The target is the ATP-dependent Clp protease adapter protein ClpS from Bacillota.

Target sequence: MSQVKKEQSKKTGIKIKFKEPSLYDVIMLNDDFTTMDFVVAILTELFDKNQPEAVELMLKVHKEGQAAVARYPFDIAETKRRAAVERARAEGFPFQLRLDKV

Starting nanobody, numbered sequentially along the chain: EVQLQASGGGFVQPGGSLRLSCAASGSISSLSAVGWFRQAPGKEREFVSAIFPNLGDISYYADSVKGRFTISRDNSKNTVYLQMNSLRAEDTATYYCAPLENMRPLSSIDYWGQGTQVTVSS

Structure prediction before any mutation:
């Protein structure tokens, strides 16, 4: 009835199975009101884009209606999506991001 | 509201150069971006280049024109330019400039105005 028995029984026969996290694409959607300056700020500050990358993604949304801007595990993707949307709503913009499971 | 007018088109031989102008009725610095677009007969309008006055004049180009076209701005003349070098027959189109203020899809824009014709032919 020693601490040694507890420690060894936890070691033996235990099979740890790691699940690789599912990845999600963060999809930026078009709208008629959100300014391009705001979008560049979001992409550079929250999604680690430099200015040329942010401009390219923004122009792709403008041309194609949407663009994948980043790929993260769900918790990170959702946290960044929420932060971006909250900033947009604070400025009165209807800016939207969608998560697509990869 | 800033109105934009494209000009400077013409006829040019392959390998030649032209400079297009986009003159504004108000301050170009009040715009998020100014874009150049083109449309050949029977084709959809396509993006060519854009400049962002309030982001240090950062510029962007379609892959088909990179290295041949240069967008620039002259604030004293309130004008955006598109310098087109090494022109090819495939560059033949009507060229338009337009403000890019928001995330609106290009297909929903209906204020293209009058374009300027560029014809590249032997």
């Amino acid at each position: 009835m020693s601490q040694v028995k507890k420690e060894q029984s936890k070691k033996t026969g235990i099979k740890i199975k790691f699940k690789e996290p599912s990845l999600y694409d963060v999809i930026m959607l078009n709208d008629d009101f959100t300014t391009m300056d705001f979008v560049v700020a979001i992409l550079t500050e929250l999604f680690d884009k430099n200015q040329p990358e942010a401009v390219e993604l923004m122009l792709k949304v403008h041309k194609e209606g949407q663009a994948a801007v980043a790929r993260y595990p769900f918790d990170i993707a959702e946290t960044k999506r929420r932060a971006a949307v909250e900033r947009a709503r604070a400025e009165g913009f209807p800016f939207q991001l969608r998560l697509d499971k990869v | 509201e800033v109105q934009l007018q494209a000009s400077g088109g013409g006829f040019v031989q392959p390998g030649g150069s032209l400079r297009l102008s986009c003159a504004a009725s108000g301050s170009i610095s009040s715009l998020s971006a100014v874009g150049w677009f083109r449309q050949a007969p029977g084709k959809e309008r396509e993006f060519v280049s854009a400049i962002f006055p309030n982001l240090g004049d950062i510029s962007y180009y379609a892959d088909s024109v990179k290295g041949r076209f240069t967008i620039s701005r002259d604030n004293s003349k309130n004008t955006v330019y598109l310098q087109m070098n090494s022109l090819r027959a495939e560059d033949t189109a009507t060229y338009y400039c337009a403000p890019l203020e928001n995330m609106r899809p290009l297909s929903s824009i209906d204020y293209w105005g009058q374009g300027t014709q560029v014809t590249v032919s032997s």

Nothing here was measured: every structure and every effect on binding is a model's prediction.

## Candidate 1: R104I/L106I

Against the starting design, our first incumbent, R104I/L106I is predicted to leave binding about the same. In the binder's CDR3 loop, isoleucine at 104 gives up a salt bridge to the target's D32 but keeps backbone hydrogen bonds to D31 and H62. I106 sits against the target's H62 and K63, as leucine did. This stretch may rely more on its backbone than its side chains. Neither edit is kept.

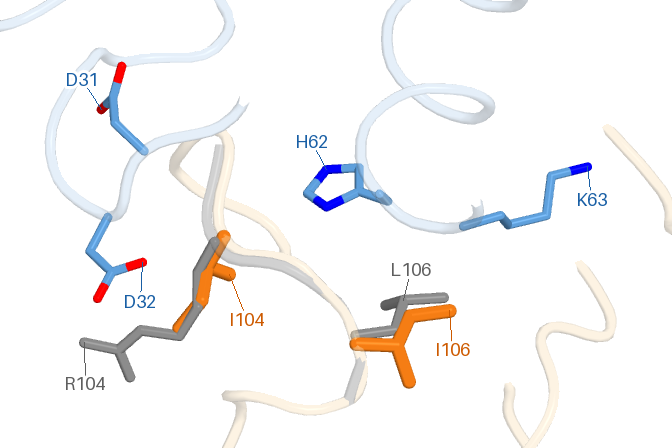
R104I/L106I near target D31, D32, H62 and K63, with old side chains in gray, new ones in orange and target residues in blue. Only one of the repeated predictions is pictured each time, with dashes for its possible hydrogen bonds; only those that persist from model to model count as bonds in the text.

## Candidate 2: L55Y/M103L

With L55Y/M103L, affinity will probably increase. In CDR2, L55 only grazed the target's V40 and Q51; tyrosine packs against both and hydrogen bonds to D37. In CDR3, leucine at 103 keeps methionine's contacts with target N30, T34, V39 and V61, trades M28 for F95, and adds a backbone hydrogen bond with D31. A longer reach and a better hydrophobic fit are both plausible, but the credit can't be divided. This becomes the incumbent.

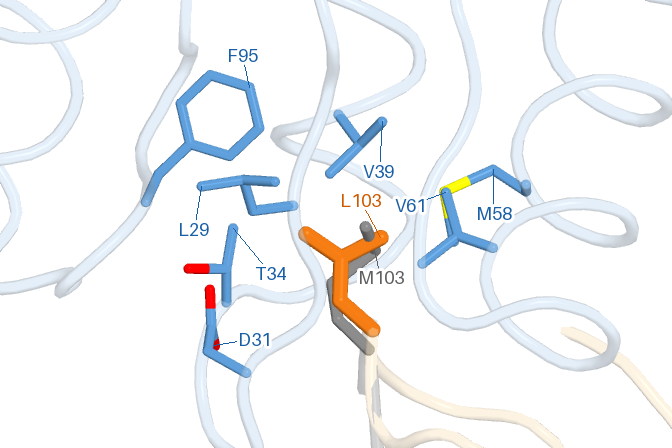
M103L among target L29, D31, T34, V39, M58, V61 and F95.

## Candidate 3: P105D

Applied to the incumbent, P105D looks binding-neutral in the model. The CDR3 proline rested on the target's N30, while aspartate finds no lasting partner. Elsewhere, the binder's F47 loses contacts and its F52 and L106 gain some. Either the proline contributes little or these shifts offset its loss. P105 stays.

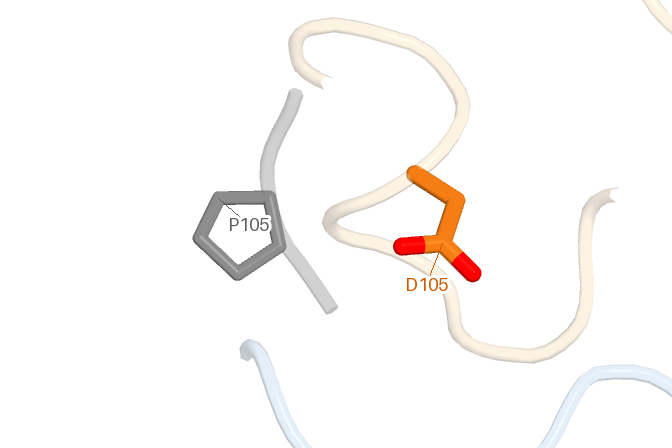
P105D, with the old binder laid onto the new pose and no target residue near enough to draw.

## Candidate 4: L100S

The predicted verdict on L100S is strongly detrimental. L100, in CDR3, lies against the ring of the target's H62, and with serine the model can't settle on a complex. A small polar side chain probably can't replace leucine's nonpolar bulk, which may also support the loop. The edit is dropped.

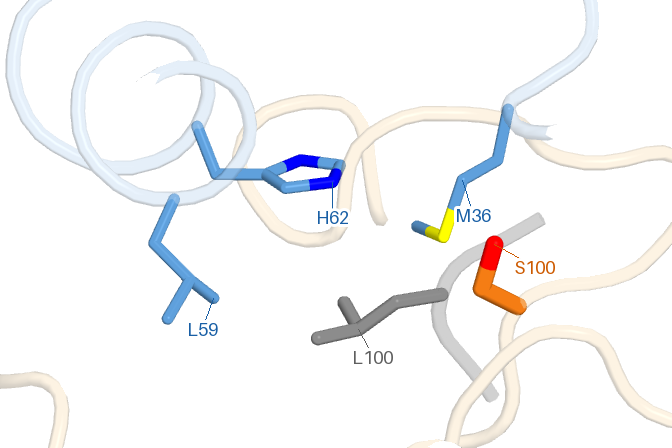
The L100S variant laid onto the earlier pose, beside target M36, L59 and H62.

## Candidate 5: S108H

Compared with the incumbent, S108H is predicted to make a better binder. This CDR3 serine hardly reached the target's D32. Histidine packs against it and forms a hydrogen bond, and the binder's R104 gains a bond to the D32 backbone. A longer hydrogen-bond donor seems well suited to this acidic loop residue. H108 joins the incumbent.

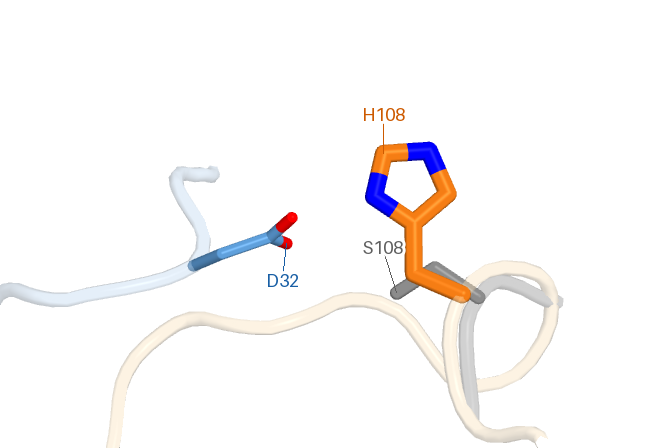
S108H next to target D32.

## Candidate 6: N102L

After N102L, affinity is expected to stay put. The CDR3 asparagine hydrogen bonded to the backbone of target D32, and its own backbone bonded to H62. Leucine loses those links and leans on the target's T35, while the binder's S32 picks up a bond to D37. The exchange appears roughly even, and N102 stays.

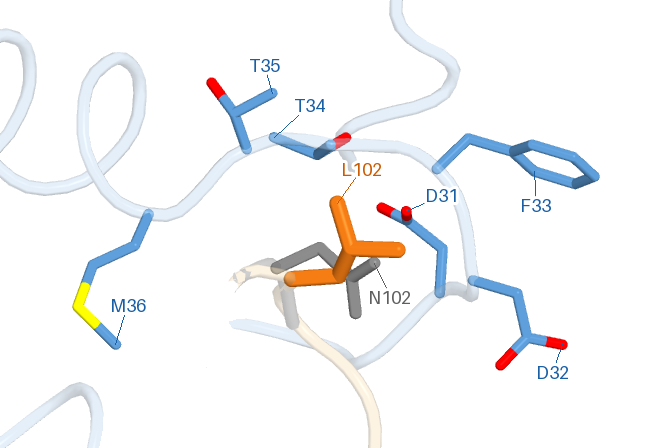
N102L alongside target D31, D32, F33, T34, T35 and M36.

## Candidate 7: F52M

In the model, F52M disfavors binding. Both side chains at this CDR2 position touch the target's M36, V55 and L59, so the local contacts don't explain the drop. A flat, rigid ring may cover this hydrophobic helical surface better than a flexible chain. The binder's framework residue Y60 also loses its bond to the backbone of target P52. The edit is discarded.

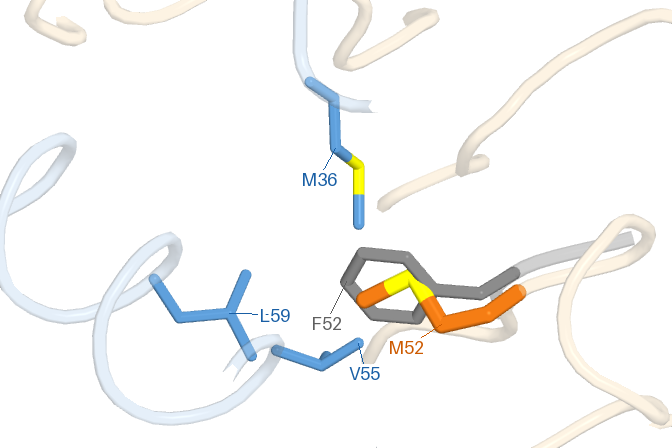
F52M against target M36, V55 and L59.

## Candidate 8: L100G

L100G comes out as highly detrimental to predicted binding. Glycine removes the side chain that met the target's H62, and no reliable docking emerges. Since serine fared similarly, missing bulk is a likelier explanation than anything particular to serine's hydroxyl. L100 remains.

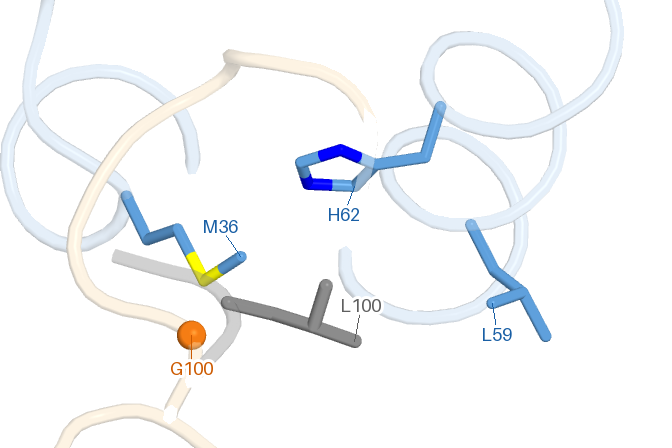
L100G with target M36, L59 and H62.

## Candidate 9: S32I/R104K

Relative to the incumbent, S32I/R104K is predicted to give a poorer binder. In CDR1, isoleucine keeps serine's contact with target M36 and extends to D37, putting a nonpolar group beside an acid. Lysine at 104 retains the positive charge but loses arginine's salt bridge and hydrogen bond to target D32. The binder's Y55 and L103 also shed contacts.

Candidate 1 lost that salt bridge at no clear cost, so it may not be the cause, and neither edit can be singled out. Both are dropped.

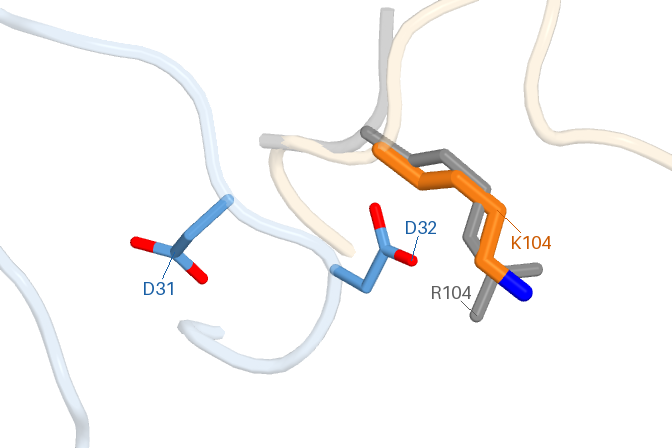
R104K near target D31 and D32.

## Candidate 10: L103F

With L103F, affinity will probably fall sharply. The binder's L103 nestles among target N30, D31, T34, V39, M58, V61 and F95, held by backbone hydrogen bonds with D31 and T34. Phenylalanine yields no convincing complex. This pocket has accepted methionine and leucine, so the ring is probably too large or too rigid for it. Leucine stays.

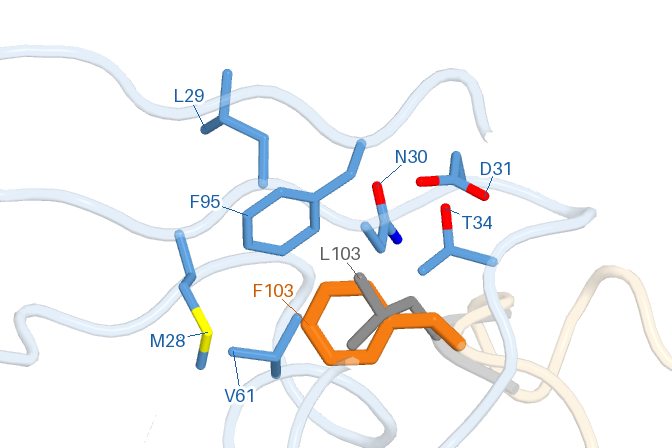
L103F amid target M28, L29, N30, D31, T34, V61 and F95.

## Candidate 11: N102Y/L103N

Applied to the incumbent, N102Y/L103N heavily disfavors modelled binding, and the pose becomes uncertain. Tyrosine replaces the small amide that bonded to the backbone of target D32. Asparagine at 103 is close to leucine in size, but would bring a polar group up against the target's V39, V61 and F95. That seems a likely cost, though tyrosine could contribute too. Neither is kept.

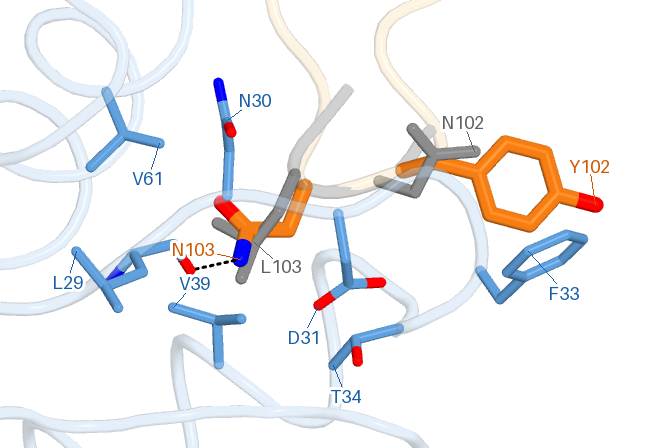
N102Y/L103N with target L29, N30, D31, F33, T34, V39 and V61.

## Candidate 12: I58L

The computed effect of I58L is inconsequential. Either isomer at this CDR2 position rests on the target's P52, suggesting that the contact isn't sensitive to where the side chain branches. The incumbent keeps I58.

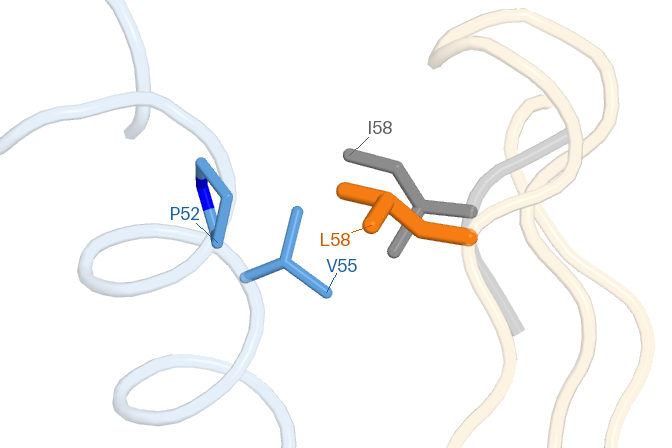
I58L beside target P52 and V55.

## Candidate 13: L100R/L103F

Against the incumbent, L100R/L103F is predicted to produce a much poorer binder, with no dependable pose. One edit swaps the leucine on target H62 for a long, charged side chain, and the other returns a ring to the pocket. L103F was very damaging alone, so we learn little about arginine at 100. Both leucines stay.

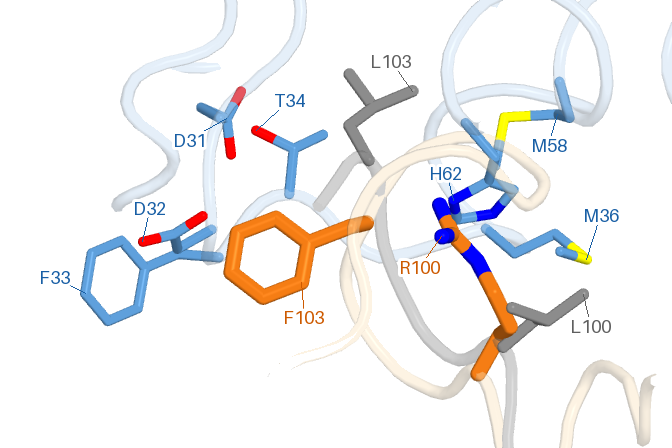
The L100R/L103F variant laid onto the earlier pose, with target D31, D32, F33, T34, M36, M58 and H62.

## Candidate 14: A33I

Affinity is expected to decrease with A33I. The CDR1 alanine sits against the target's M36, whereas isoleucine loses that contact and only brushes M58. The binder's Y55 also leaves M36, and L103 loses its backbone bond with target D31. The extra bulk may nudge neighboring loops out of position. The edit is set aside.

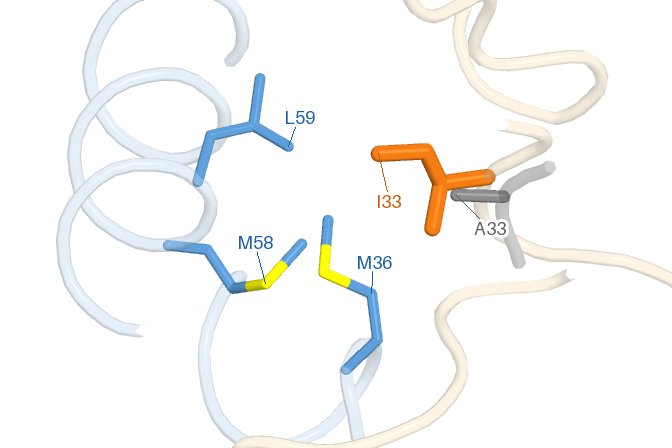
A33I near target M36, M58 and L59.

## Candidate 15: F52Y

In the model, F52Y strongly favors binding. Tyrosine preserves the ring's packing on target M36, V55 and L59, and now also touches and hydrogen bonds to H62. The binder's Y55 and Y60 gain bonds to the target backbone at D37 and E56 respectively, although the backbones of its E101 and R104 lose bonds to M36 and H62.

The likely lesson is that a hydroxyl can reach a polar partner at the edge of a hydrophobic patch without sacrificing the ring's fit. This is the new incumbent.

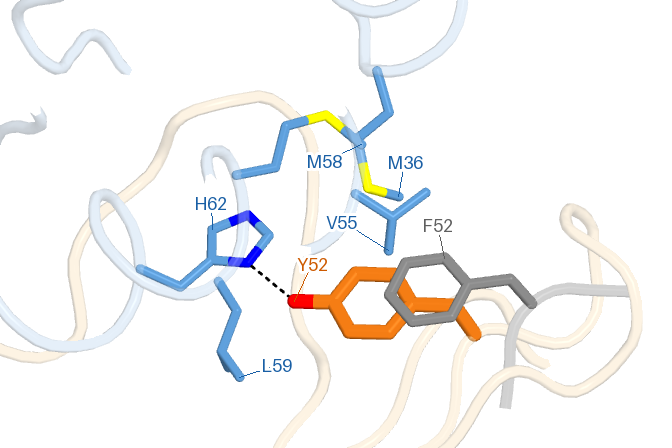
F52Y with target M36, V55, M58, L59 and H62.

## Candidate 16: Y52E/N102L

Y52E/N102L is predicted to be severely detrimental, and the model finds no trustworthy arrangement. Glutamate removes the ring and would place a charge on the target's M36, V55 and L59, while leucine removes the amide that bonds to the D32 backbone. N102L was neutral in an earlier design, so suspicion falls mainly on Y52E, though it isn't tested alone. The incumbent stands.

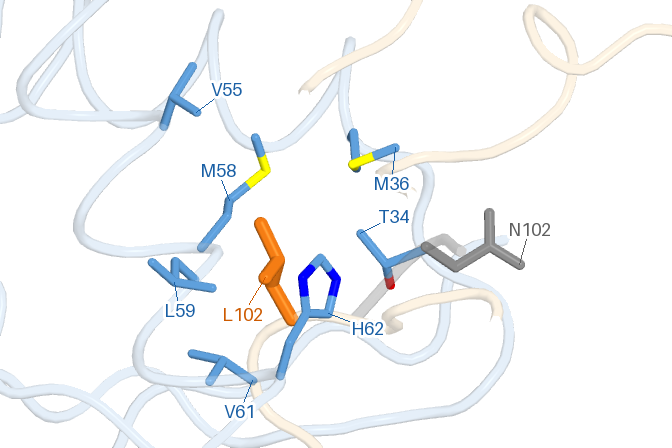
N102L in the variant laid onto the earlier pose, with target T34, M36, V55, M58, L59, V61 and H62.

## Candidate 17: Y55I

Compared with the incumbent, Y55I is predicted to leave a far weaker binder. Isoleucine still meets the target's V40, Q51 and V55, but loses M36 and the hydrogen bonds to D37. Hydrophobic contact alone appears insufficient here. That hints that tyrosine contributed to the gain in candidate 2, and it stays.

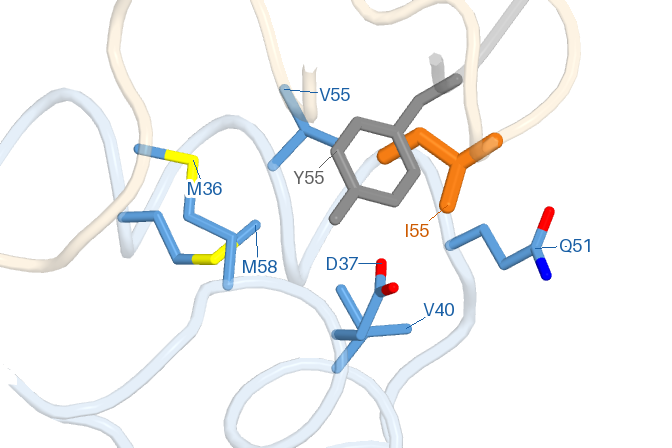
Y55I among target M36, D37, V40, Q51, V55 and M58.

## Candidate 18: Y52E/Y55R

With Y52E/Y55R, affinity will probably drop steeply, and no clear binding mode emerges. Both CDR2 tyrosines, which covered the target's M36 and V55 and bonded to H62 and D37, give way to charged side chains. Arginine could in principle pair with D37, but any such benefit doesn't rescue this combination. Neither edit is carried forward.

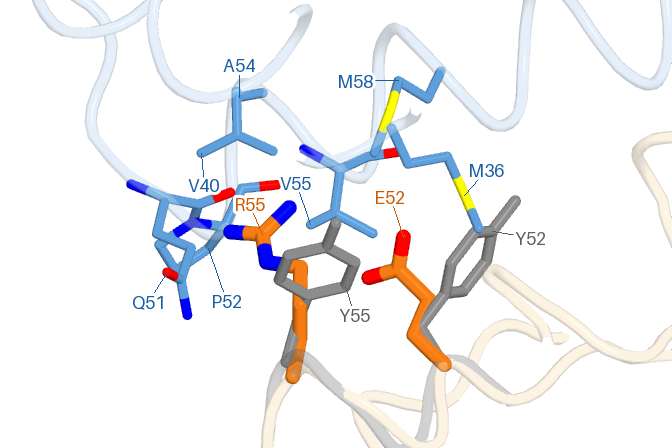
The Y52E/Y55R variant laid onto the earlier pose, with target M36, V40, Q51, P52, A54, V55 and M58.

## The final design

The best design overall is candidate 15, carrying F52Y/L55Y/M103L/S108H. It is predicted to bind far better than the starting nanobody, and its interface is modelled with confidence.

Final sequence: EVQLQASGGGFVQPGGSLRLSCAASGSISSLSAVGWFRQAPGKEREFVSAIYPNYGDISYYADSVKGRFTISRDNSKNTVYLQMNSLRAEDTATYYCAPLENLRPLSHIDYWGQGTQVTVSS

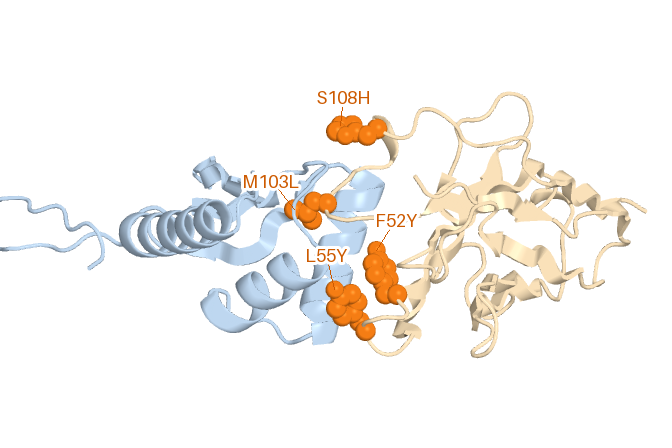
The whole final complex, with the target in pale blue, the binder in pale orange and side chains that differ from the start as orange spheres.

## What ClpS wants from a binder

In CDR2, the predictions favor tyrosines that both pack and hydrogen bond. The binder's Y52 covers target M36, V55 and L59 while reaching H62, and its Y55 lies on V40 and Q51 while reaching D37. Framework residues F47 and Y60, never varied, extend the contact along the target helix that carries L59.

In CDR3, they favor leucine at 103 for the pocket lined by target V39, V61 and F95, leucine at 100 against H62, and histidine at 108 to bond with D32. Backbone hydrogen bonds to the target's D31, T34 and H62 help hold this loop in place. Binder positions 58, 102 and 104 to 106 look more forgiving, at least for some substitutions.

The predictions argue against shrinking L100, putting phenylalanine at 103, enlarging A33 to isoleucine, or replacing the ring at 52 or 55 with a nonaromatic side chain. Charges at 52 and 55 and a polar residue at 103 also look unfavorable, though that evidence comes only from paired edits.